The binder covers a mostly helical surface, edged by loops and rich in aromatic and basic side chains, on an AraC-family transcriptional regulator from Clostridium. All structures here, and all changes in binding, come from computation rather than experiment.

Target: MNYDSCIKKSIEYIEHNLNRKIELKDIAQRVFLSKYHFHRVFHAAVGKPVAEYIRNRRLAKAADELLSTDHKIVNIALKYQFSSQESFTKAFKRIYGIPPREFRKNGNNVTMIKSRKKVVHSLSMAA

Starting design, a 65-residue minibinder with two helices: DEEDEEDEEDEEDERIIEIQDRIEAFIEALAERRGFSEATQERILDYVFQNADDFFDELRRALRR

Here is the predicted structure of the unmutated complex.
Amino acid sequence: MNYDSCIKKSIEYIEHNLNRKIELKDIAQRVFLSKYHFHRVFHAAVGKPVAEYIRNRRLAKAADELLSTDHKIVNIALKYQFSSQESFTKAFKRIYGIPPREFRKNGNNVTMIKSRKKVVHSLSMAA
Amino acid sequence: DEEDEEDEEDEEDERIIEIQDRIEAFIEALAERRGFSEATQERILDYVFQNADDFFDELRRALRR
Repeated sequence: MNYDSCIKKSIEYIEHNLNRKIELKDIAQRVFLSKYHFHRVFHAAVGKPVAEYIRNRRLAKAADELLSTDHKIVNIALKYQFSSQESFTKAFKRIYGIPPREFRKNGNNVTMIKSRKKVVHSLSMAA
Repeated sequence: DEEDEEDEEDEEDERIIEIQDRIEAFIEALAERRGFSEATQERILDYVFQNADDFFDELRRALRR
């Protein structure tokens, strides 16, 4: 079975729903696969589990919003479906190496522009 | 807790992937022993995984205990 179409549709669905609840069963149903069959197919094609992929995409969108807006960090966290600012901060630090507040602060500092470019460049892991 | 939640998600995904890999290895070994074509092996794997949600749901519940 060629699964390329299923993966493309799954990624498109994920991209349009990053600010909403996403369940594995809902993605799988959209592409006519069972939940764990979809999990296997997605992991094989993308190289990471779908839950990790979604989390990484949400963090990338949150990072963009941290740099482009003055929205409160707690509101950005809740927008992208983290249960709390603390959950968001922990996941964010795991990927970006610093907390969201520091990331935003460094992004507004001219001296940190080079460091910001390195961090933004690494956000392409989902592409 | 948030840190435990993401670590637990990652660990559970790795365990599910390992179980899936073992199922694939079992079916591959069976296919070689019985002389199944690669197409037949693929059909069997697709059927197994398309019909394994209840099995994996029960296994996940047991592993979380």

Mutations always refer to the binder, and each mutant is built on and compared with the current lead, initially the starting design.

D13Q/I16N is predicted to impair binding severely. In the lead, D13 rests against target P49 and I16 against target Y36, but the mutant cannot be placed reliably. Polar asparagine is plausibly a poor substitute for isoleucine beside an aromatic ring, though either mutation could be responsible.

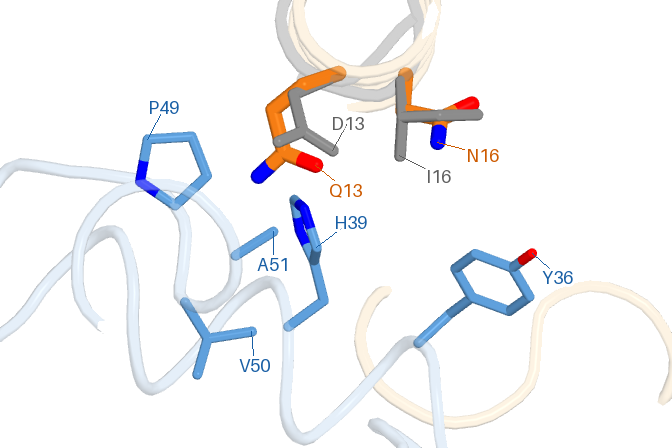
D13Q/I16N overlaid on the earlier pose near target Y36, H39 and P49, with old side chains gray, new ones orange and target residues blue. Here and below, any dashes link polar atoms that lie close in one sampled model; the text goes by what most predictions agree on, which may be fewer bonds.

E3A/E6Q/D7L/D53E is predicted to destabilize the complex, and its pose is uncertain. The first three mutations remove acids that paired with target K90, R55 and R94. The fourth lengthens an aspartate that hydrogen-bonds to the backbone of target K35 and Y36, where reach probably matters.

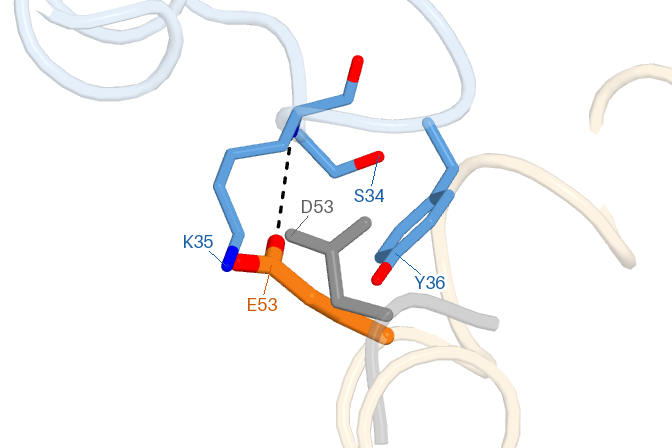
D53E beside target S34, K35 and Y36.

With E3D/E5S/I16S/E24I, the modelled interaction gets much weaker, leaving no dependable pose. E5 had no regular partner, and position 3 stays acidic. Likelier costs are the loss of I16's bulk against target Y36 and of E24's salt bridge to target R40.

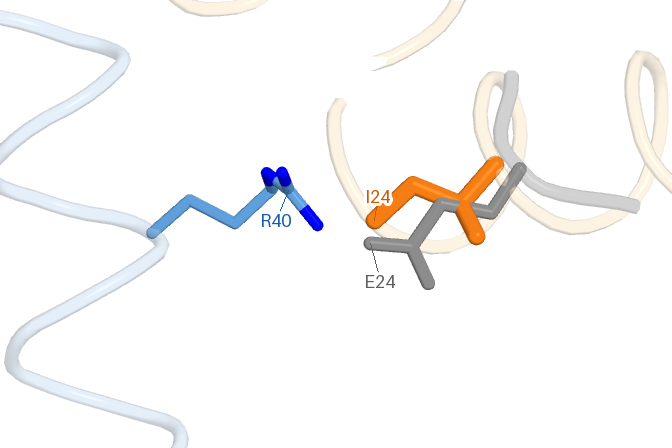
E24I overlaid on the earlier pose next to target R40.

E6D/E14Y/I27V is predicted to be strongly beneficial. E14 made no lasting contact, whereas Y14 lies against target P49 and hydrogen-bonds to target E52, a sensible use of both ring and hydroxyl. D6 still touches target R55 but lacks E6's salt bridges to R55 and R94, and position 27 stays off the interface. The tyrosine is the most appealing explanation, although it is not isolated. All three mutations enter the current lead.

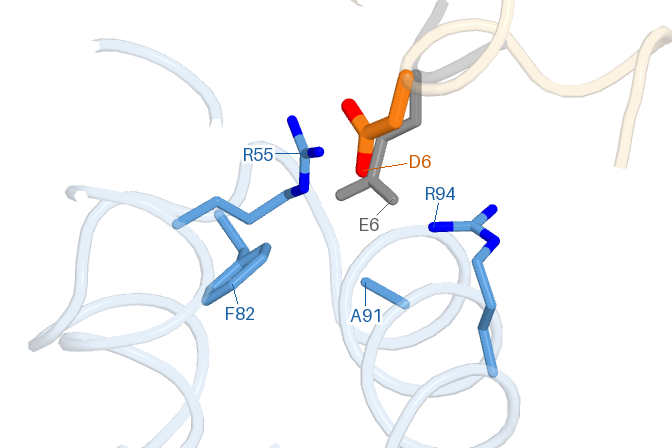
E6D with target R55, F82, A91 and R94.

D1N/D10L/D13E/Q50M is predicted to be highly deleterious, and no clear binding mode emerges. D1 was unengaged, but D10 formed a salt bridge with target R55, D13 fitted against target H39 and P49, and Q50 hydrogen-bonded to the backbone of target S34. Leucine and methionine side chains cannot supply those polar interactions.

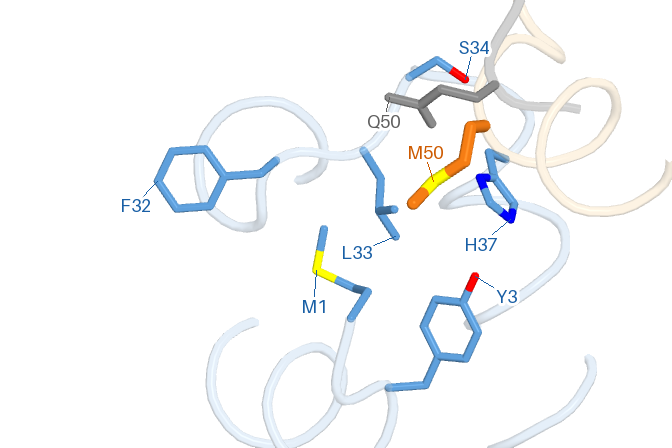
Q50M overlaid on the earlier pose near target L33, S34 and H37.

For D4A/D46R/Q50H, the modelled interaction weakens. Position 4 only grazes target K90 before and after, as does position 46 with target Y3 and H37. H50 keeps its main-chain hydrogen bond to target S34 but loses glutamine's other bond there and its packing against L33 and S34, which may account for the decline.

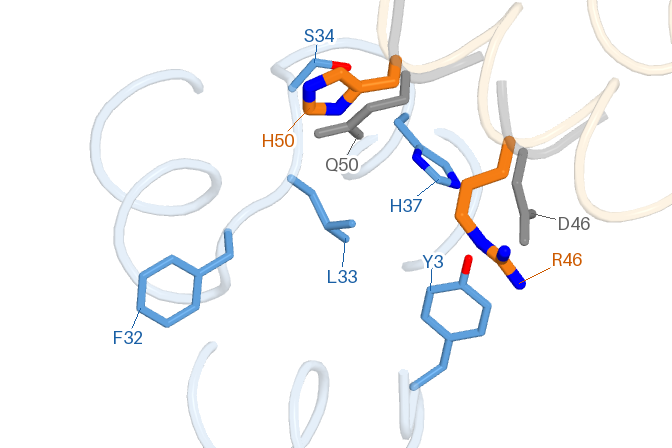
Q50H and D46R near target Y3, L33, S34 and H37.

E3L/D21Q is predicted to improve binding. Neither position holds a persistent contact in the lead, and afterwards Q21 merely brushes target H43. Elsewhere, D4 settles against target K90 and I17 against target P49. The mutated residues' own contacts do not explain the gain, but both carry forward in the current lead.

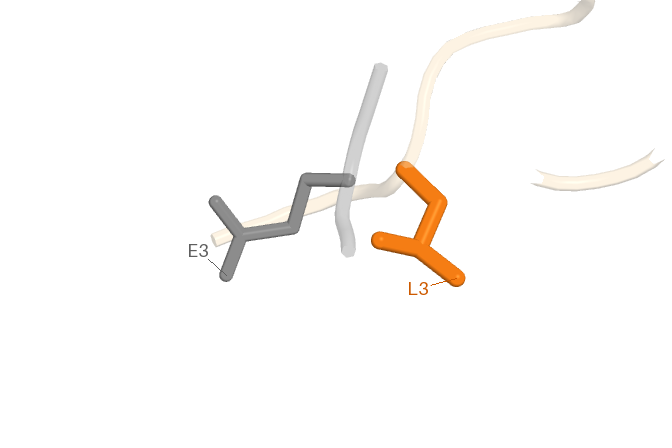
E3L, with no target residue near enough to draw.

D7E/I17Y is predicted to be neutral. E7 retains the salt bridge to target R94 and adds packing against it. Y17 trades isoleucine's contacts with target H39 and P49 for R40 and A44, keeping H43. D6 gains a salt bridge to target R55, while D13 loses its hold on target H39. Gains and losses seem to cancel, and the lead is unchanged.

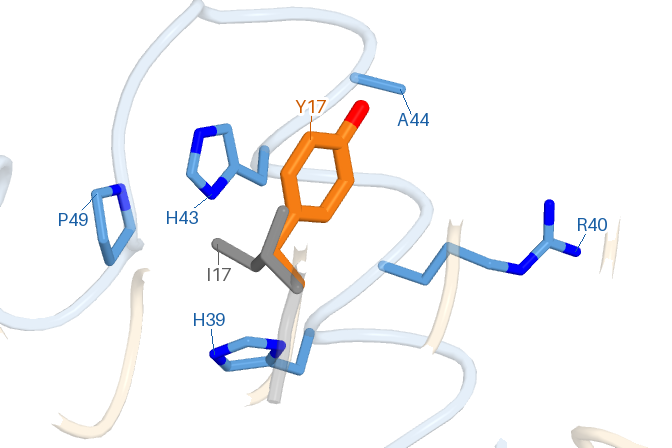
I17Y among target H39, R40, H43, A44 and P49.

I17L/L45A/A52S/R60A is predicted to destabilize the complex greatly, with no trustworthy pose. It reshapes the side chain nestled among target H39, H43 and P49 and removes R60's hydrogen bond to target Y36. Binder L45 and A52 had little or no target contact, so any effect there may act through the binder's fold.

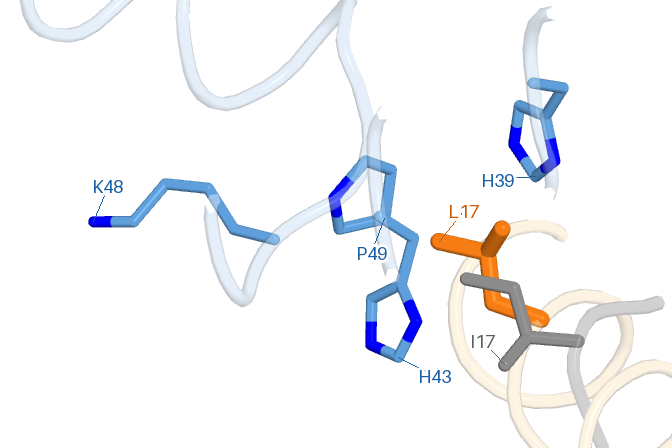
I17L overlaid on the earlier pose near target H39, H43 and P49.

I17T/F56W is predicted to weaken binding sharply, and the binder's placement becomes unclear. Threonine offers less nonpolar surface to target H39, H43 and P49, while tryptophan may be too large where F56 meets target Y36. The two effects cannot be separated.

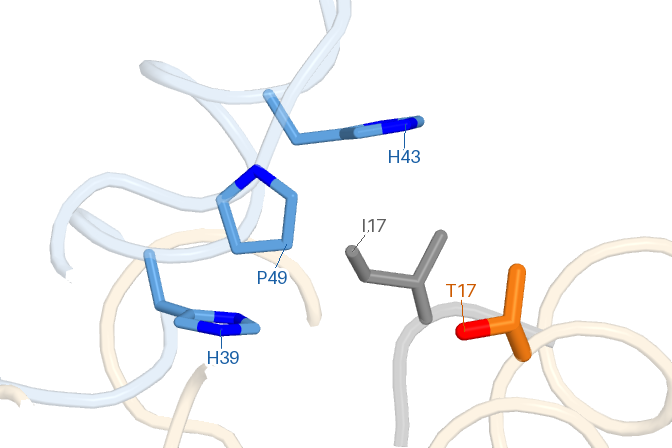
I17T overlaid on the earlier pose beside target H39, H43 and P49.

D10I/I17Y/Q20S/D57Y makes the modelled interaction far weaker. I10 contacts target A51, E52 and R55 but gives up the R55 salt bridge, and Y17 reaches only target H43. S20 appears too short to reproduce glutamine's hydrogen bond to the target Y36 backbone or its contact with R40. Y57 forfeits a salt bridge to target K35 and a hydrogen bond to Y36. The added nonpolar surface apparently cannot offset these losses.

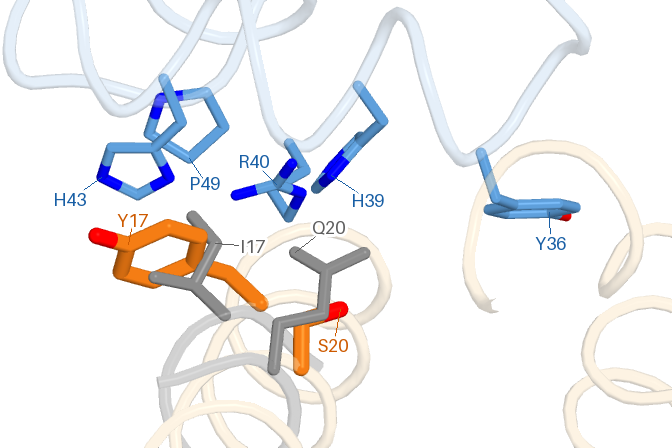
I17Y and Q20S near target Y36, H39, R40 and H43.

D13V/Q50N is predicted to be very deleterious and yields no credible pose. Valine cannot make the hydrogen bond that D13 now forms with target H39. Asparagine keeps Q50's amide but is one carbon shorter, perhaps too short to bond with target S34 while lying against L33 and H37.

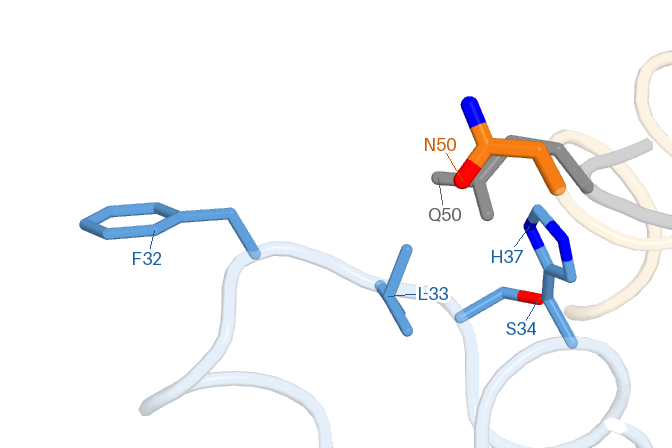
Q50N overlaid on the earlier pose beside target F32, L33, S34 and H37.

E24S/D57E is predicted to impair binding heavily, again without a settled pose. Serine removes the salt bridge to target R40. Glutamate at 57 preserves the charge but may shift it away from target K35 and Y36. Both mutants that replace E24 fare badly, which suggests it matters, though neither changes it alone.

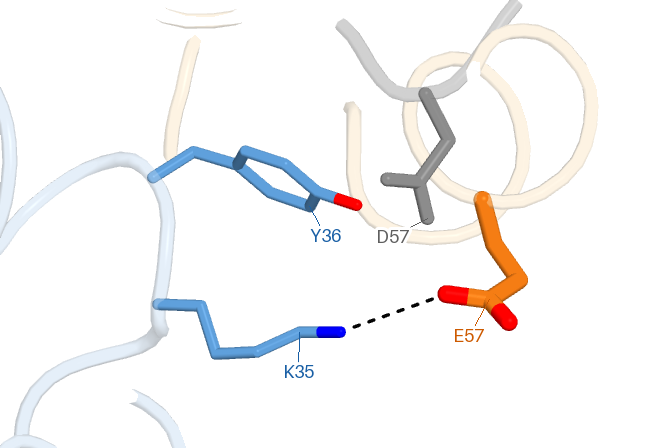
D57E overlaid on the earlier pose next to target K35 and Y36.

D7E/I17Y/I19V/F26R is predicted to stabilize the complex. As before, E7 adds packing to the salt bridge with target R94, and Y17 moves from target H39 and P49 to R40 and A44 while retaining H43. This time D13 keeps its contacts with target H39, though D57 loses its hydrogen bond to target Y36. Since D7E/I17Y alone was neutral, adding I19V/F26R tips the balance. Neither position engages the target, so the effect is presumably indirect. All four join the current lead.

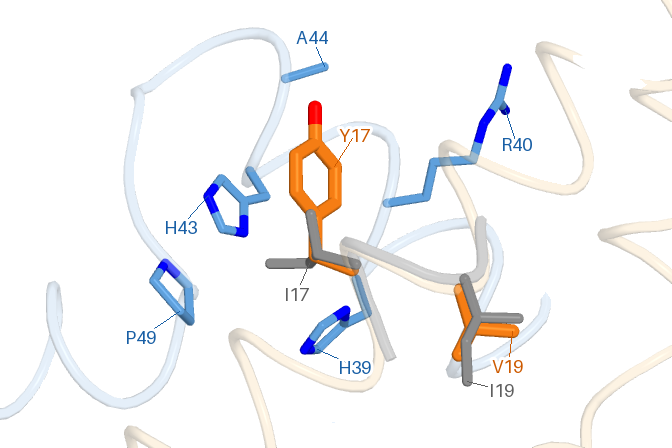
I17Y and I19V with target H39, R40, H43, A44 and P49.

D10I/R60A/A62R is predicted to be deleterious. Isoleucine removes a negative charge near target E52 and touches A51, but the salt bridges from binder positions 10 and 6 to target R55 both disappear. A60 cannot hydrogen-bond to target Y36, and position 62 remains out of contact. Relieving the repulsion seems not to repay the lost polar interactions.

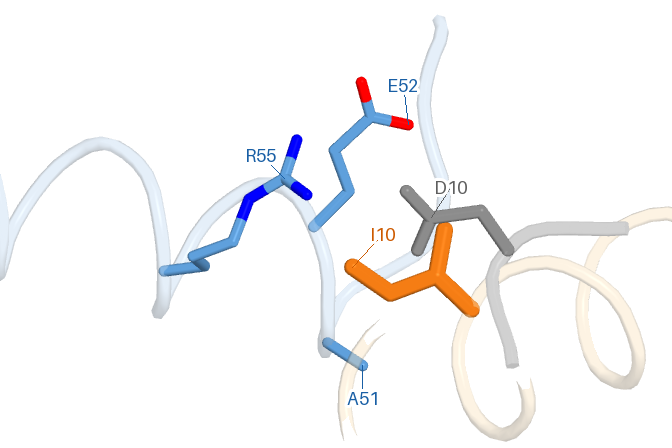
D10I facing target A51, E52 and R55.

E7Q/Y14F leaves the modelled interaction much weaker. Uncharged Q7 loses the salt bridge to target R94 and only skims it. F14 still meets target H43, but it has no hydroxyl for E52 and also loses contact with P49. Both changes are chemically small, yet each removes a specific interaction, and either could dominate.

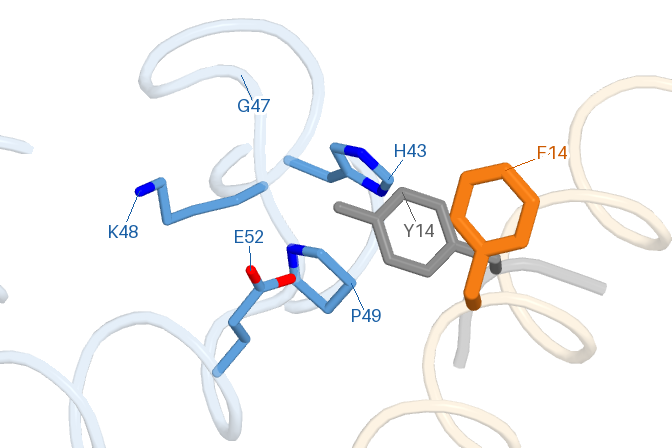
Y14F near target H43, P49 and E52.

The best design overall is therefore the lead carrying E3L/E6D/D7E/E14Y/I17Y/I19V/D21Q/F26R/I27V. It is predicted to bind far better than the starting design, with a confidently modelled interface.

Final sequence: DELDEDEEEDEEDYRIYEVQQRIEARVEALAERRGFSEATQERILDYVFQNADDFFDELRRALRR

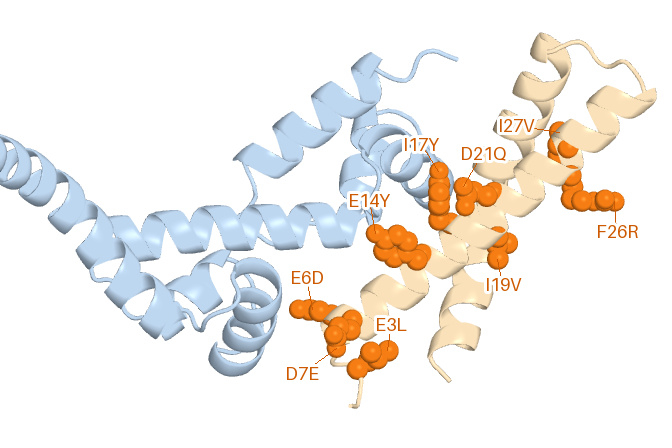
The whole final complex, with the target pale blue, the binder pale orange and side chains that differ from the start as orange spheres.

Because every mutant combines changes, the preferences at individual positions are inferences. The predictions favor acids facing the target's basic residues: binder D6, E9 and D10 around R55, D4 and E7 at R94, E24 at R40 and D57 at K35. Along the first helix, they favor a tyrosine at 14 that covers target P49 and H43 while bonding to E52, and an aspartate at 13 for target H39. Position 17 accommodates isoleucine or tyrosine against target H43.

Around target Y36, the predictions favor nonpolar I16 and F56, with Q20 and D53 bonding to its backbone and R60 supplying another hydrogen bond. On the second helix, F49 lies against target H37 and R40, and glutamine at 50 fits L33, S34 and H37. Every mutant replacing that glutamine fares worse.

The changes to avoid, on these predictions, are trading salt bridges for hydrophobic contact, putting small polar residues at 16 or 17, and assuming that near-equivalents such as Q50N, D57E or Y14F are harmless.